Scientist: The target is a putative gamma-glutamylcyclotransferase, with this sequence: MIKLFTYGSLQHDDVQENLFGRVLHGTPERIIGYELKRIQIEEEFGIVHYPVIVETENPADFIDGMVYNVTEKELHQADLYEGMHYKRVEVHLNSNQKAWAYSAADLTHF

The starting minibinder is: SAFEREVQSIKRQVQASTDHDEQRRLVKRLMRMIRDAESDEQRQQVLDAFSELARFLMENYSSDNQEAHFIIIMMIKAQVYFAGEEPFA

Predicted structure:
């Protein structure tokens, strides 16, 4: 059983259905010491801004999101969806549990 | 319209192909068409094709087929973006 913290379109029922073949049950959660930034990515269909979390040293900074229990296969599908601009990192939830989350693969521009 | 006919032509070519490299190239052509679209009607025509093609690929290839699944993901990202939502994460 793998916990995945999400803060963007992975929460959407249609994305989950297309990616995992099912809609997941999520639980509201929060991570402390992170702030939301945006990155600009050039896609075939246009220039887009995507959300990323960035670790801070300020415990007043937080990101609200949803946690899902996923299989290893489903986690791999999520990795493919997020692509090369994201990397998986381990975060601590406000509930004192650990989860995976997607952060910027390249933080040199923040 | 000529735009709509081209979208339908590309869609049919993807559906007729069993070559994932060709299917990927054809989907990239649709990506450029929606990028360059001049109206909401044109954008919607491409988004509808993406929905049909994603369903086609899911129905015709195993979930373990990484090349087919990558093509599906390309189209999902475009759909999320043009719905005005934050893609990813």
């Amino acid at each position: 059983m793998i916990k995945l913290f999400t803060y963007g379109s992975l929460q959407h029922d249609d994305v989950q259905e297309n990616l995992f073949g099912r809609v997941l049950h999520g639980t509201p959660e929060r991570i402390i010491g992170y702030e939301l930034k945006r990155i600009q990515i050039e896609e075939e269909f246009g220039i887009v801004h995507y959300p990323v979390i960035v670790e801070t040293e300020n415990p007043a900074d937080f990101i609200d999101g949803m946690v899902y229990n996923v299989t290893e296969k489903e986690l791999h599908q999520a990795d493919l969806y997020e692509g090369m601009h994201y990397k998986r990192v381990e975060v601590h939830l406000n509930s004192n549990q650990k989860a995976w989350a997607y952060s910027a693969a390249d933080l040199t521009h923040f | 319209s000529a735009f709509e006919r081209e979208v339908q032509s590309i869609k049919r070519q993807v559906q007729a192909s069993t070559d994932h490299d060709e299917q990927r190239r054809l989907v990239k052509r649709l990506m450029r068409m929606i990028r360059d679209a001049e109206s909401d009607e044109q954008r919607q025509q491409v988004l509808d094709a993406f929905s049909e093609l994603a369903r086609f690929l899911m129905e015709n290839y195993s979930s373990d087929n990484q090349e087919a699944h990558f093509i599906i993901i390309m189209m999902i990202k475009a759909q999320v973006y043009f719905a005005g939502e934050e893609p990813f994460a």

Colleague: All structures and binding outcomes here come from computed models of the complex, not from measurements.

Scientist: Is M31→R with I76→W an upgrade for the binder?

Colleague: No, it is predicted to be a large downgrade. In the starting design, M31 rests against target E44 and F45, and I76 against target N18. The variant cannot be placed reliably on the target, so its contacts are unknown. The added charge or bulk may fit poorly.

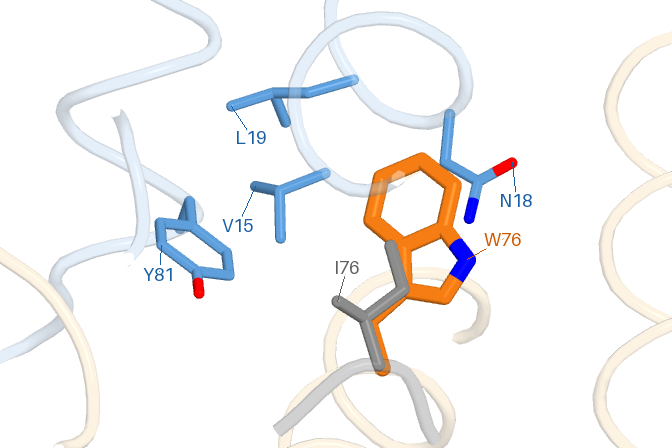
I76→W near target V15, N18, L19 and Y81, with the old side chain gray, the new one orange and target residues blue. Only one of the repeated predictions is pictured each time, with dashes for its possible hydrogen bonds; the text follows the consensus of the predictions, so the two can differ.

Scientist: Do K77→R and V80→F leave affinity intact?

Colleague: No, predicted affinity drops. Both sit in the binder's fourth helix. K77 lies against target F45 and Y81 and hydrogen-bonds to the latter's backbone, while V80 grazes target S9, V15 and Y81. Larger side chains might crowd this area, but the modelled complex is too uncertain to tell.

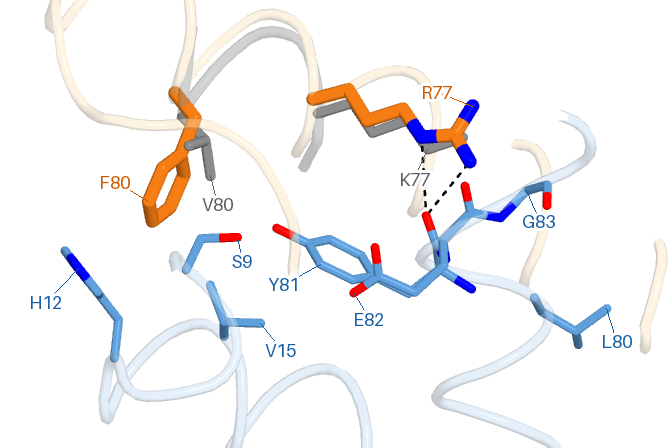
K77→R and V80→F near target S9, H12, V15 and Y81.

Scientist: Do M31→H and Q66→L hurt binding?

Colleague: No, predicted binding is essentially unchanged. Histidine covers target E44 and F45 as methionine does, and binder position 66 trades a faint contact with target H76 for one with L80. Neither substitution is kept.

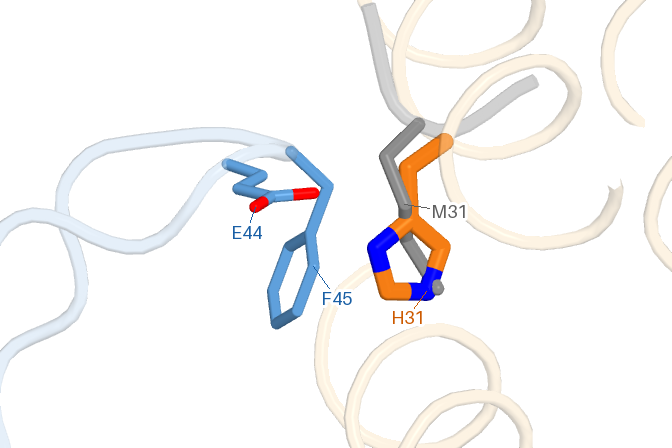
M31→H beside target E44 and F45.

Scientist: Predict the consequence of I73→F and K77→L for target engagement.

Colleague: Probably no change, so the starting design stays. Binder F73 retains target L80 and Y81 but loses L19. Binder L77 gives up the backbone hydrogen bond and lies against target E43, F45 and Y50. Polar links to target K73 and Q77 also disappear, so gains and losses may cancel.

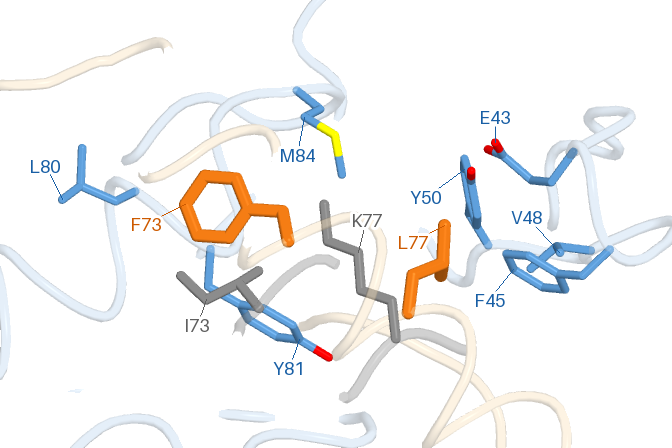
I73→F and K77→L among target E43, F45, Y50, L80 and Y81.

Scientist: Explain what A54→I and F88→Y do to binding.

Colleague: They greatly enhance predicted binding, giving the best design so far. In the binder's third helix, I54 reaches target N18, where alanine has no steady contact. In its tail, Y88 keeps the backbone hydrogen bonds to target S9, and its hydroxyl adds one to target E43. Binder Q79 also gains a hydrogen bond to target N18. Either substitution could be responsible, and both carry forward.

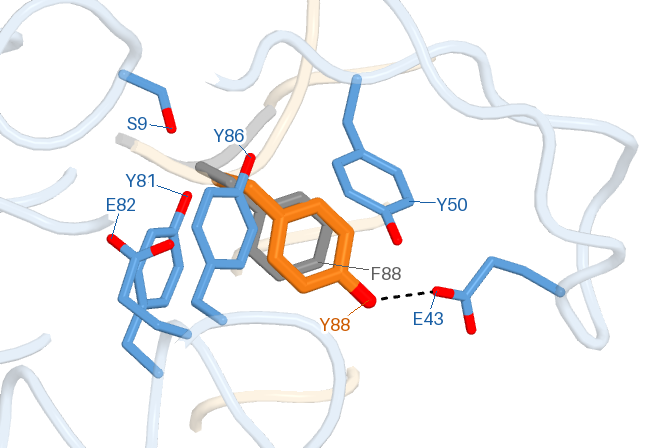
F88→Y among target S9, E43, Y50, E82 and Y86.

Scientist: Is A78→Q with V80→M an upgrade?

Colleague: No, the prediction is a steep downgrade. Binder position 78 still meets target F45, and M80 reaches target V15 as well as S9. The salt bridge to target E44 passes from binder R32 to K28, and binder I76 loses target V15. Longer side chains may shift a closely seated helix.

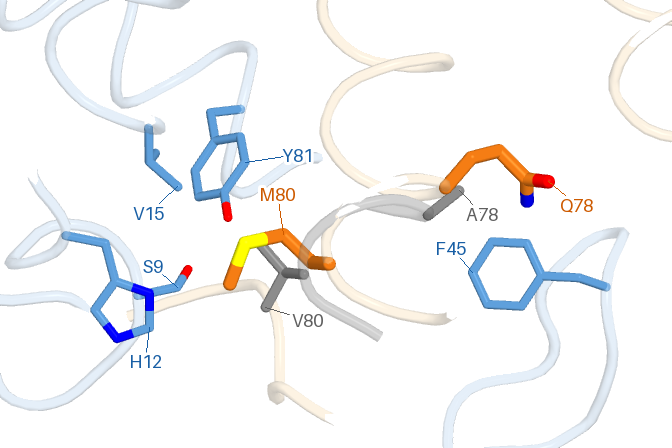
A78→Q and V80→M near target S9, V15 and F45.

Scientist: Does affinity survive S63→E and V80→A?

Colleague: No, it is expected to fall sharply. In a binder loop, E63 turns a hydrogen bond with target K73 into a salt bridge. However, A80 only brushes target S9, where valine sits firmly, and binder I54 loses target N18. Alanine may be too small, though its effect is not isolated.

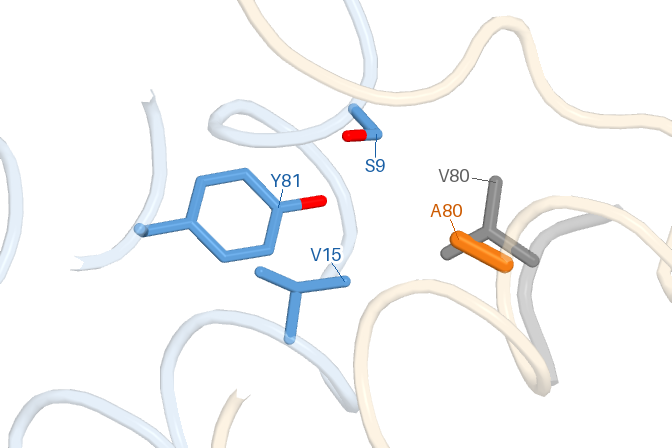
V80→A facing target S9, V15 and Y81.

Scientist: Do M31→L and Y88→F hurt binding?

Colleague: Yes, they hurt predicted binding. Binder L31 preserves the contacts with target E44 and F45, while F88 lacks the hydroxyl that bonds to target E43. That missing bond is the likelier cause, and the best design so far keeps its tyrosine.

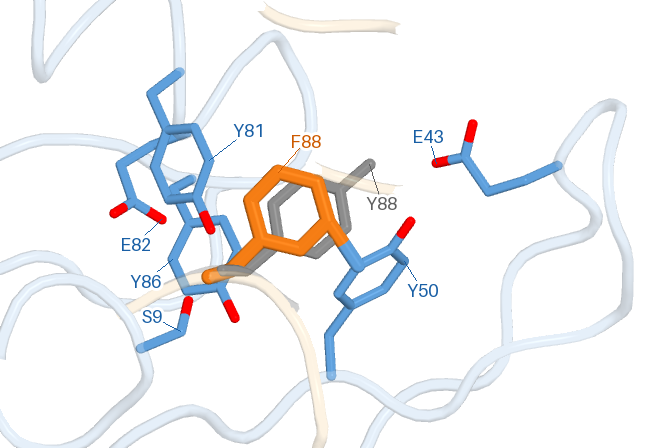
Y88→F among target S9, E43, Y50 and Y86.

Scientist: What do you predict for engagement with Q79→K and V80→I?

Colleague: Probably weaker engagement. Binder K79 loses glutamine's hydrogen bond to target N18. Although I80 adds contact with target V15, binder I76 comes away from target V15 and L19, and binder I54 from target N18. The pair seems to loosen this whole patch.

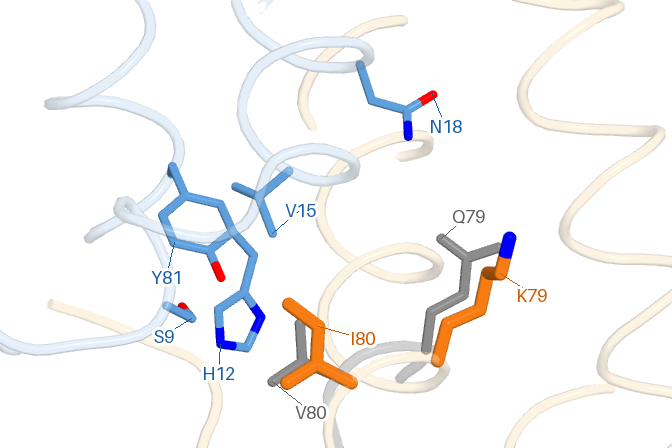
Q79→K and V80→I near target S9, V15 and N18.

Scientist: Explain the effect of R35→Y and Y81→I.

Colleague: They impair binding in the model. In the binder's second helix, R35 lies against target F45, whereas tyrosine finds no lasting partner. Binder I81 still touches target F45 and V48, but cannot make tyrosine's hydrogen bond to the backbone of target I47. Binder R32 also loses its salt bridge with target E44. Any of these losses could matter.

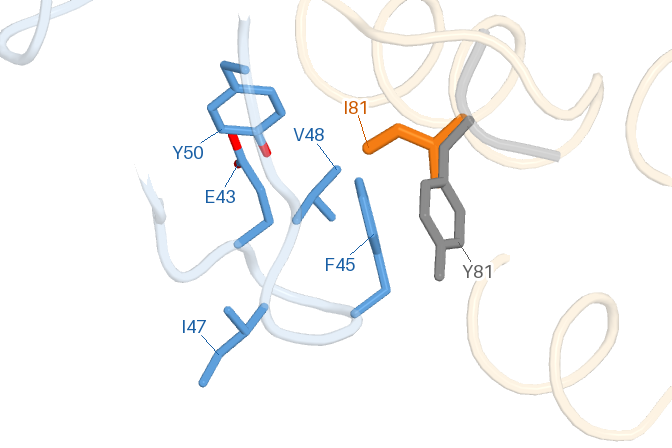
Binder Y81→I beside target F45, I47 and V48.

Scientist: Is M31→I with E86→W an upgrade?

Colleague: No, it is predicted to be more of a sidegrade, and is not kept. Binder I31 has the same partners as methionine. In the tail, W86 gives up the salt bridge to target R38, but lies against target Y50 and P51 and bonds through its backbone to target S9, which may compensate.

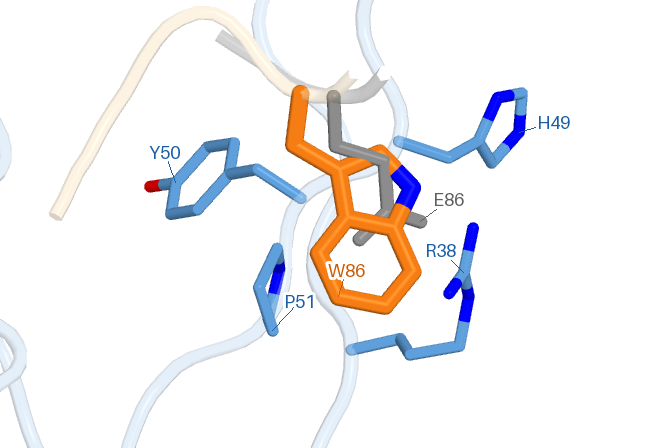
E86→W near target R38, Y50 and P51.

Scientist: Do R32→K and F82→S leave affinity intact?

Colleague: No, computed affinity drops. Despite keeping the positive charge, binder K32 hardly reaches target E44, so the salt bridge goes. Binder S82 loses the aromatic contact with target F45. Arginine's reach, phenylalanine's broad ring or both may be needed here.

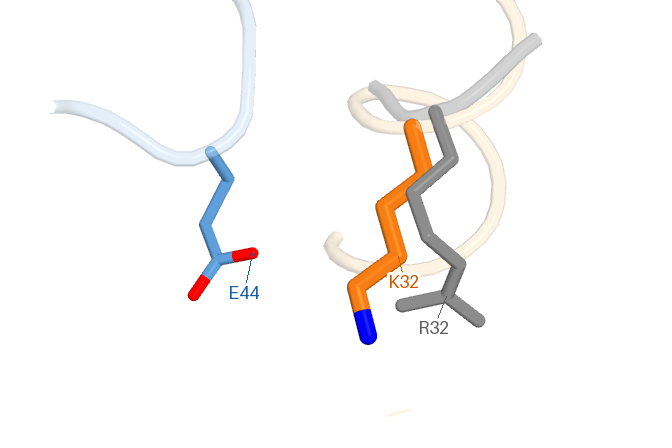
R32→K beside target E44.

Scientist: Does Q66→D hurt binding?

Colleague: No, it is predicted to help greatly, and it joins the best design so far. Early in the binder's fourth helix, D66 keeps glutamine's hydrogen bond to target H76 and now also nestles against target H76 and L80. As a lone substitution, it earns the credit. The shorter side chain may allow a closer fit, and its negative charge may suit the histidine.

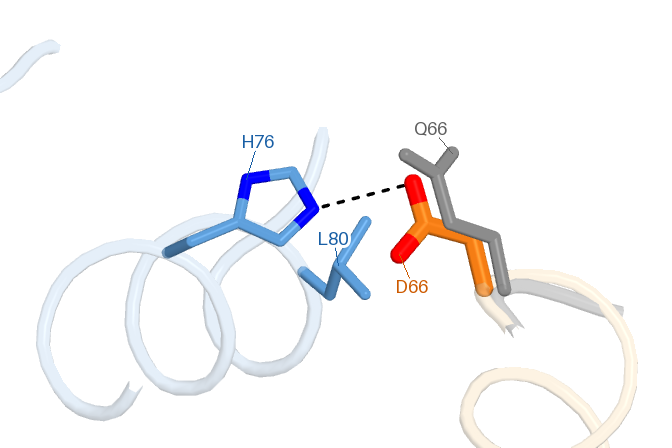
Q66→D beside target H76 and L80.

Scientist: Predict how M31→L and K77→H affect engagement.

Colleague: Probably stronger engagement, and both carry forward. Binder L31 still covers target E44 and F45. Binder H77, like lysine, meets target F45 and Y81 and bonds to the latter's backbone. A ring may suit those aromatic neighbours, but the unchanged contacts do not explain the gain.

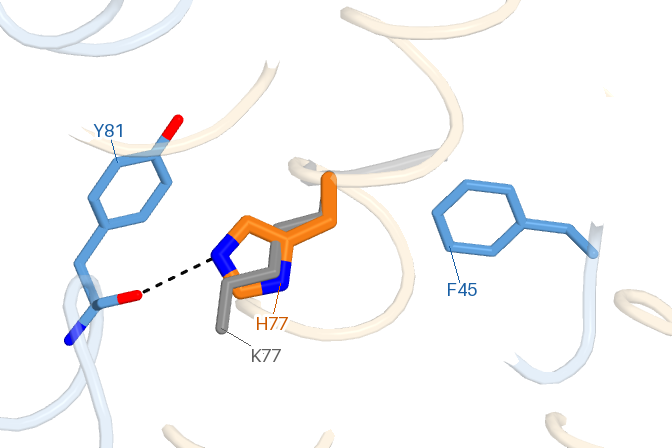
K77→H beside target F45 and Y81.

Scientist: Explain what A2→R and I73→S do to binding.

Colleague: They leave predicted binding about the same, and neither is kept. Position 2, in the binder's first helix, makes no stable target contact either way. Binder S73 retains target Y81 but loses L19 and L80, while the backbone of binder S63 gains a hydrogen bond to target Q77. Position 73 appears fairly tolerant.

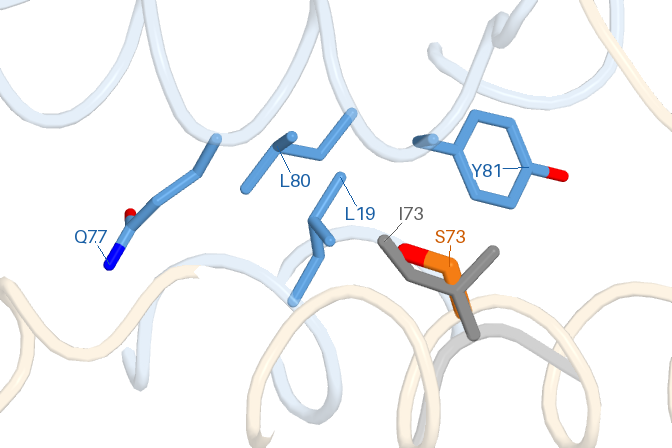
I73→S near target L19, Q77, L80 and Y81.

Scientist: Is R35→L with Y81→F an upgrade?

Colleague: No, a predicted downgrade. Both new side chains still meet target F45, and F81 keeps target V48. The losses lie elsewhere, including binder R32's salt bridge to target E44, which K28 takes over, and binder M58's contact with target N18. Removing the polar groups may shift the binder, but the local contacts give no clear cause.

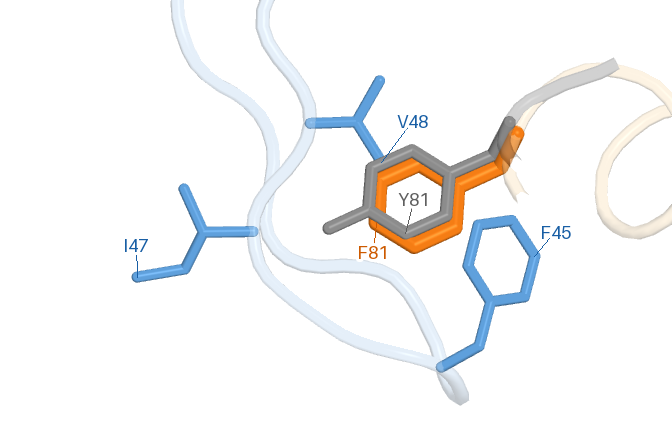
Binder Y81→F beside target F45, I47 and V48.

Scientist: Do H69→V and F70→I leave affinity intact?

Colleague: Predicted affinity actually increases, so both are kept. In the binder's fourth helix, H69 only skims target L19, Q77 and L80, and F70 has no steady partner. V69 and I70 both settle against target L80. Compact, branched hydrophobic side chains plausibly fit that leucine better, though their shares cannot be separated.

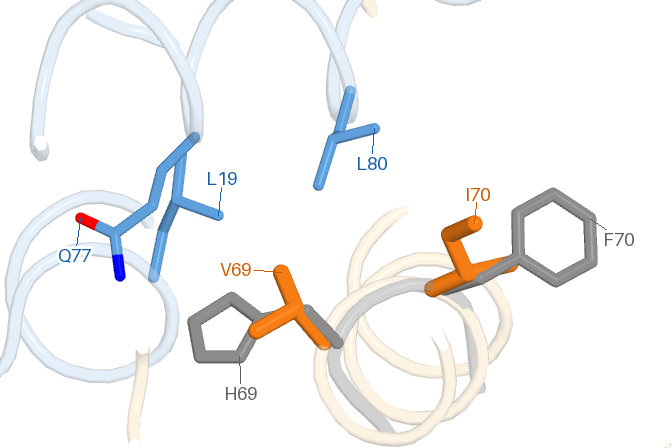
H69→V and F70→I near target L19, Q77 and L80.

Scientist: Which design is best overall?

Colleague: The one combining M31→L, A54→I, Q66→D, H69→V, F70→I, K77→H and F88→Y. It is predicted to bind far better than the start, with a confidently modelled interface. Its sequence is: SAFEREVQSIKRQVQASTDHDEQRRLVKRLLRMIRDAESDEQRQQVLDAFSELIRFLMENYSSDNDEAVIIIIMMIHAQVYFAGEEPYA

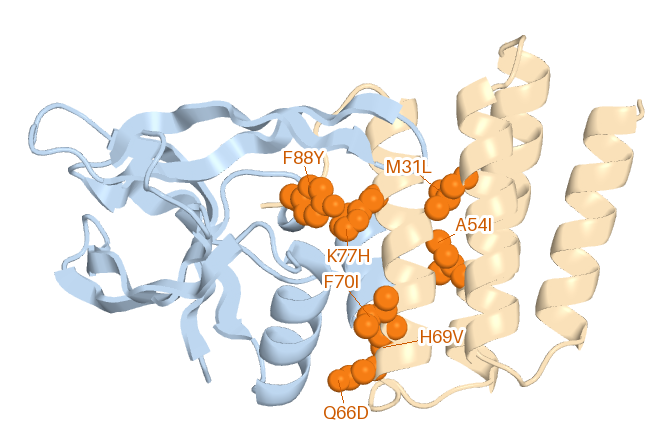
The final complex, with the target pale blue, the binder pale orange and side chains that differ from the start as orange spheres.

Scientist: What does this target want from a binder?

Colleague: The predictions favor an interface carried by the fourth helix and tail, supported by the second and third helices. The clearest preference is aspartate at binder position 66, beside target H76. The others are inferred from paired substitutions: branched hydrophobic residues at 69 and 70 against target L80, and isoleucine at 54 with glutamine at 79 against target N18.

Around target E44 and F45, they favor binder L31, R32, R35, H77, Y81 and F82, combining a salt bridge with nonpolar and aromatic packing. In the tail, they favor tyrosine at 88 for target E43, while the backbone of binder residues 88 and 89 pairs with target Y7, G8 and S9.

Binder positions 31, 73 and 86 allow some variety. The predictions argue against enlarging binder I76 or A78, shortening R32 or F82, stripping the polar groups from R35 and Y81, or replacing V80: every design that changes this valine fares worse, though always alongside another substitution.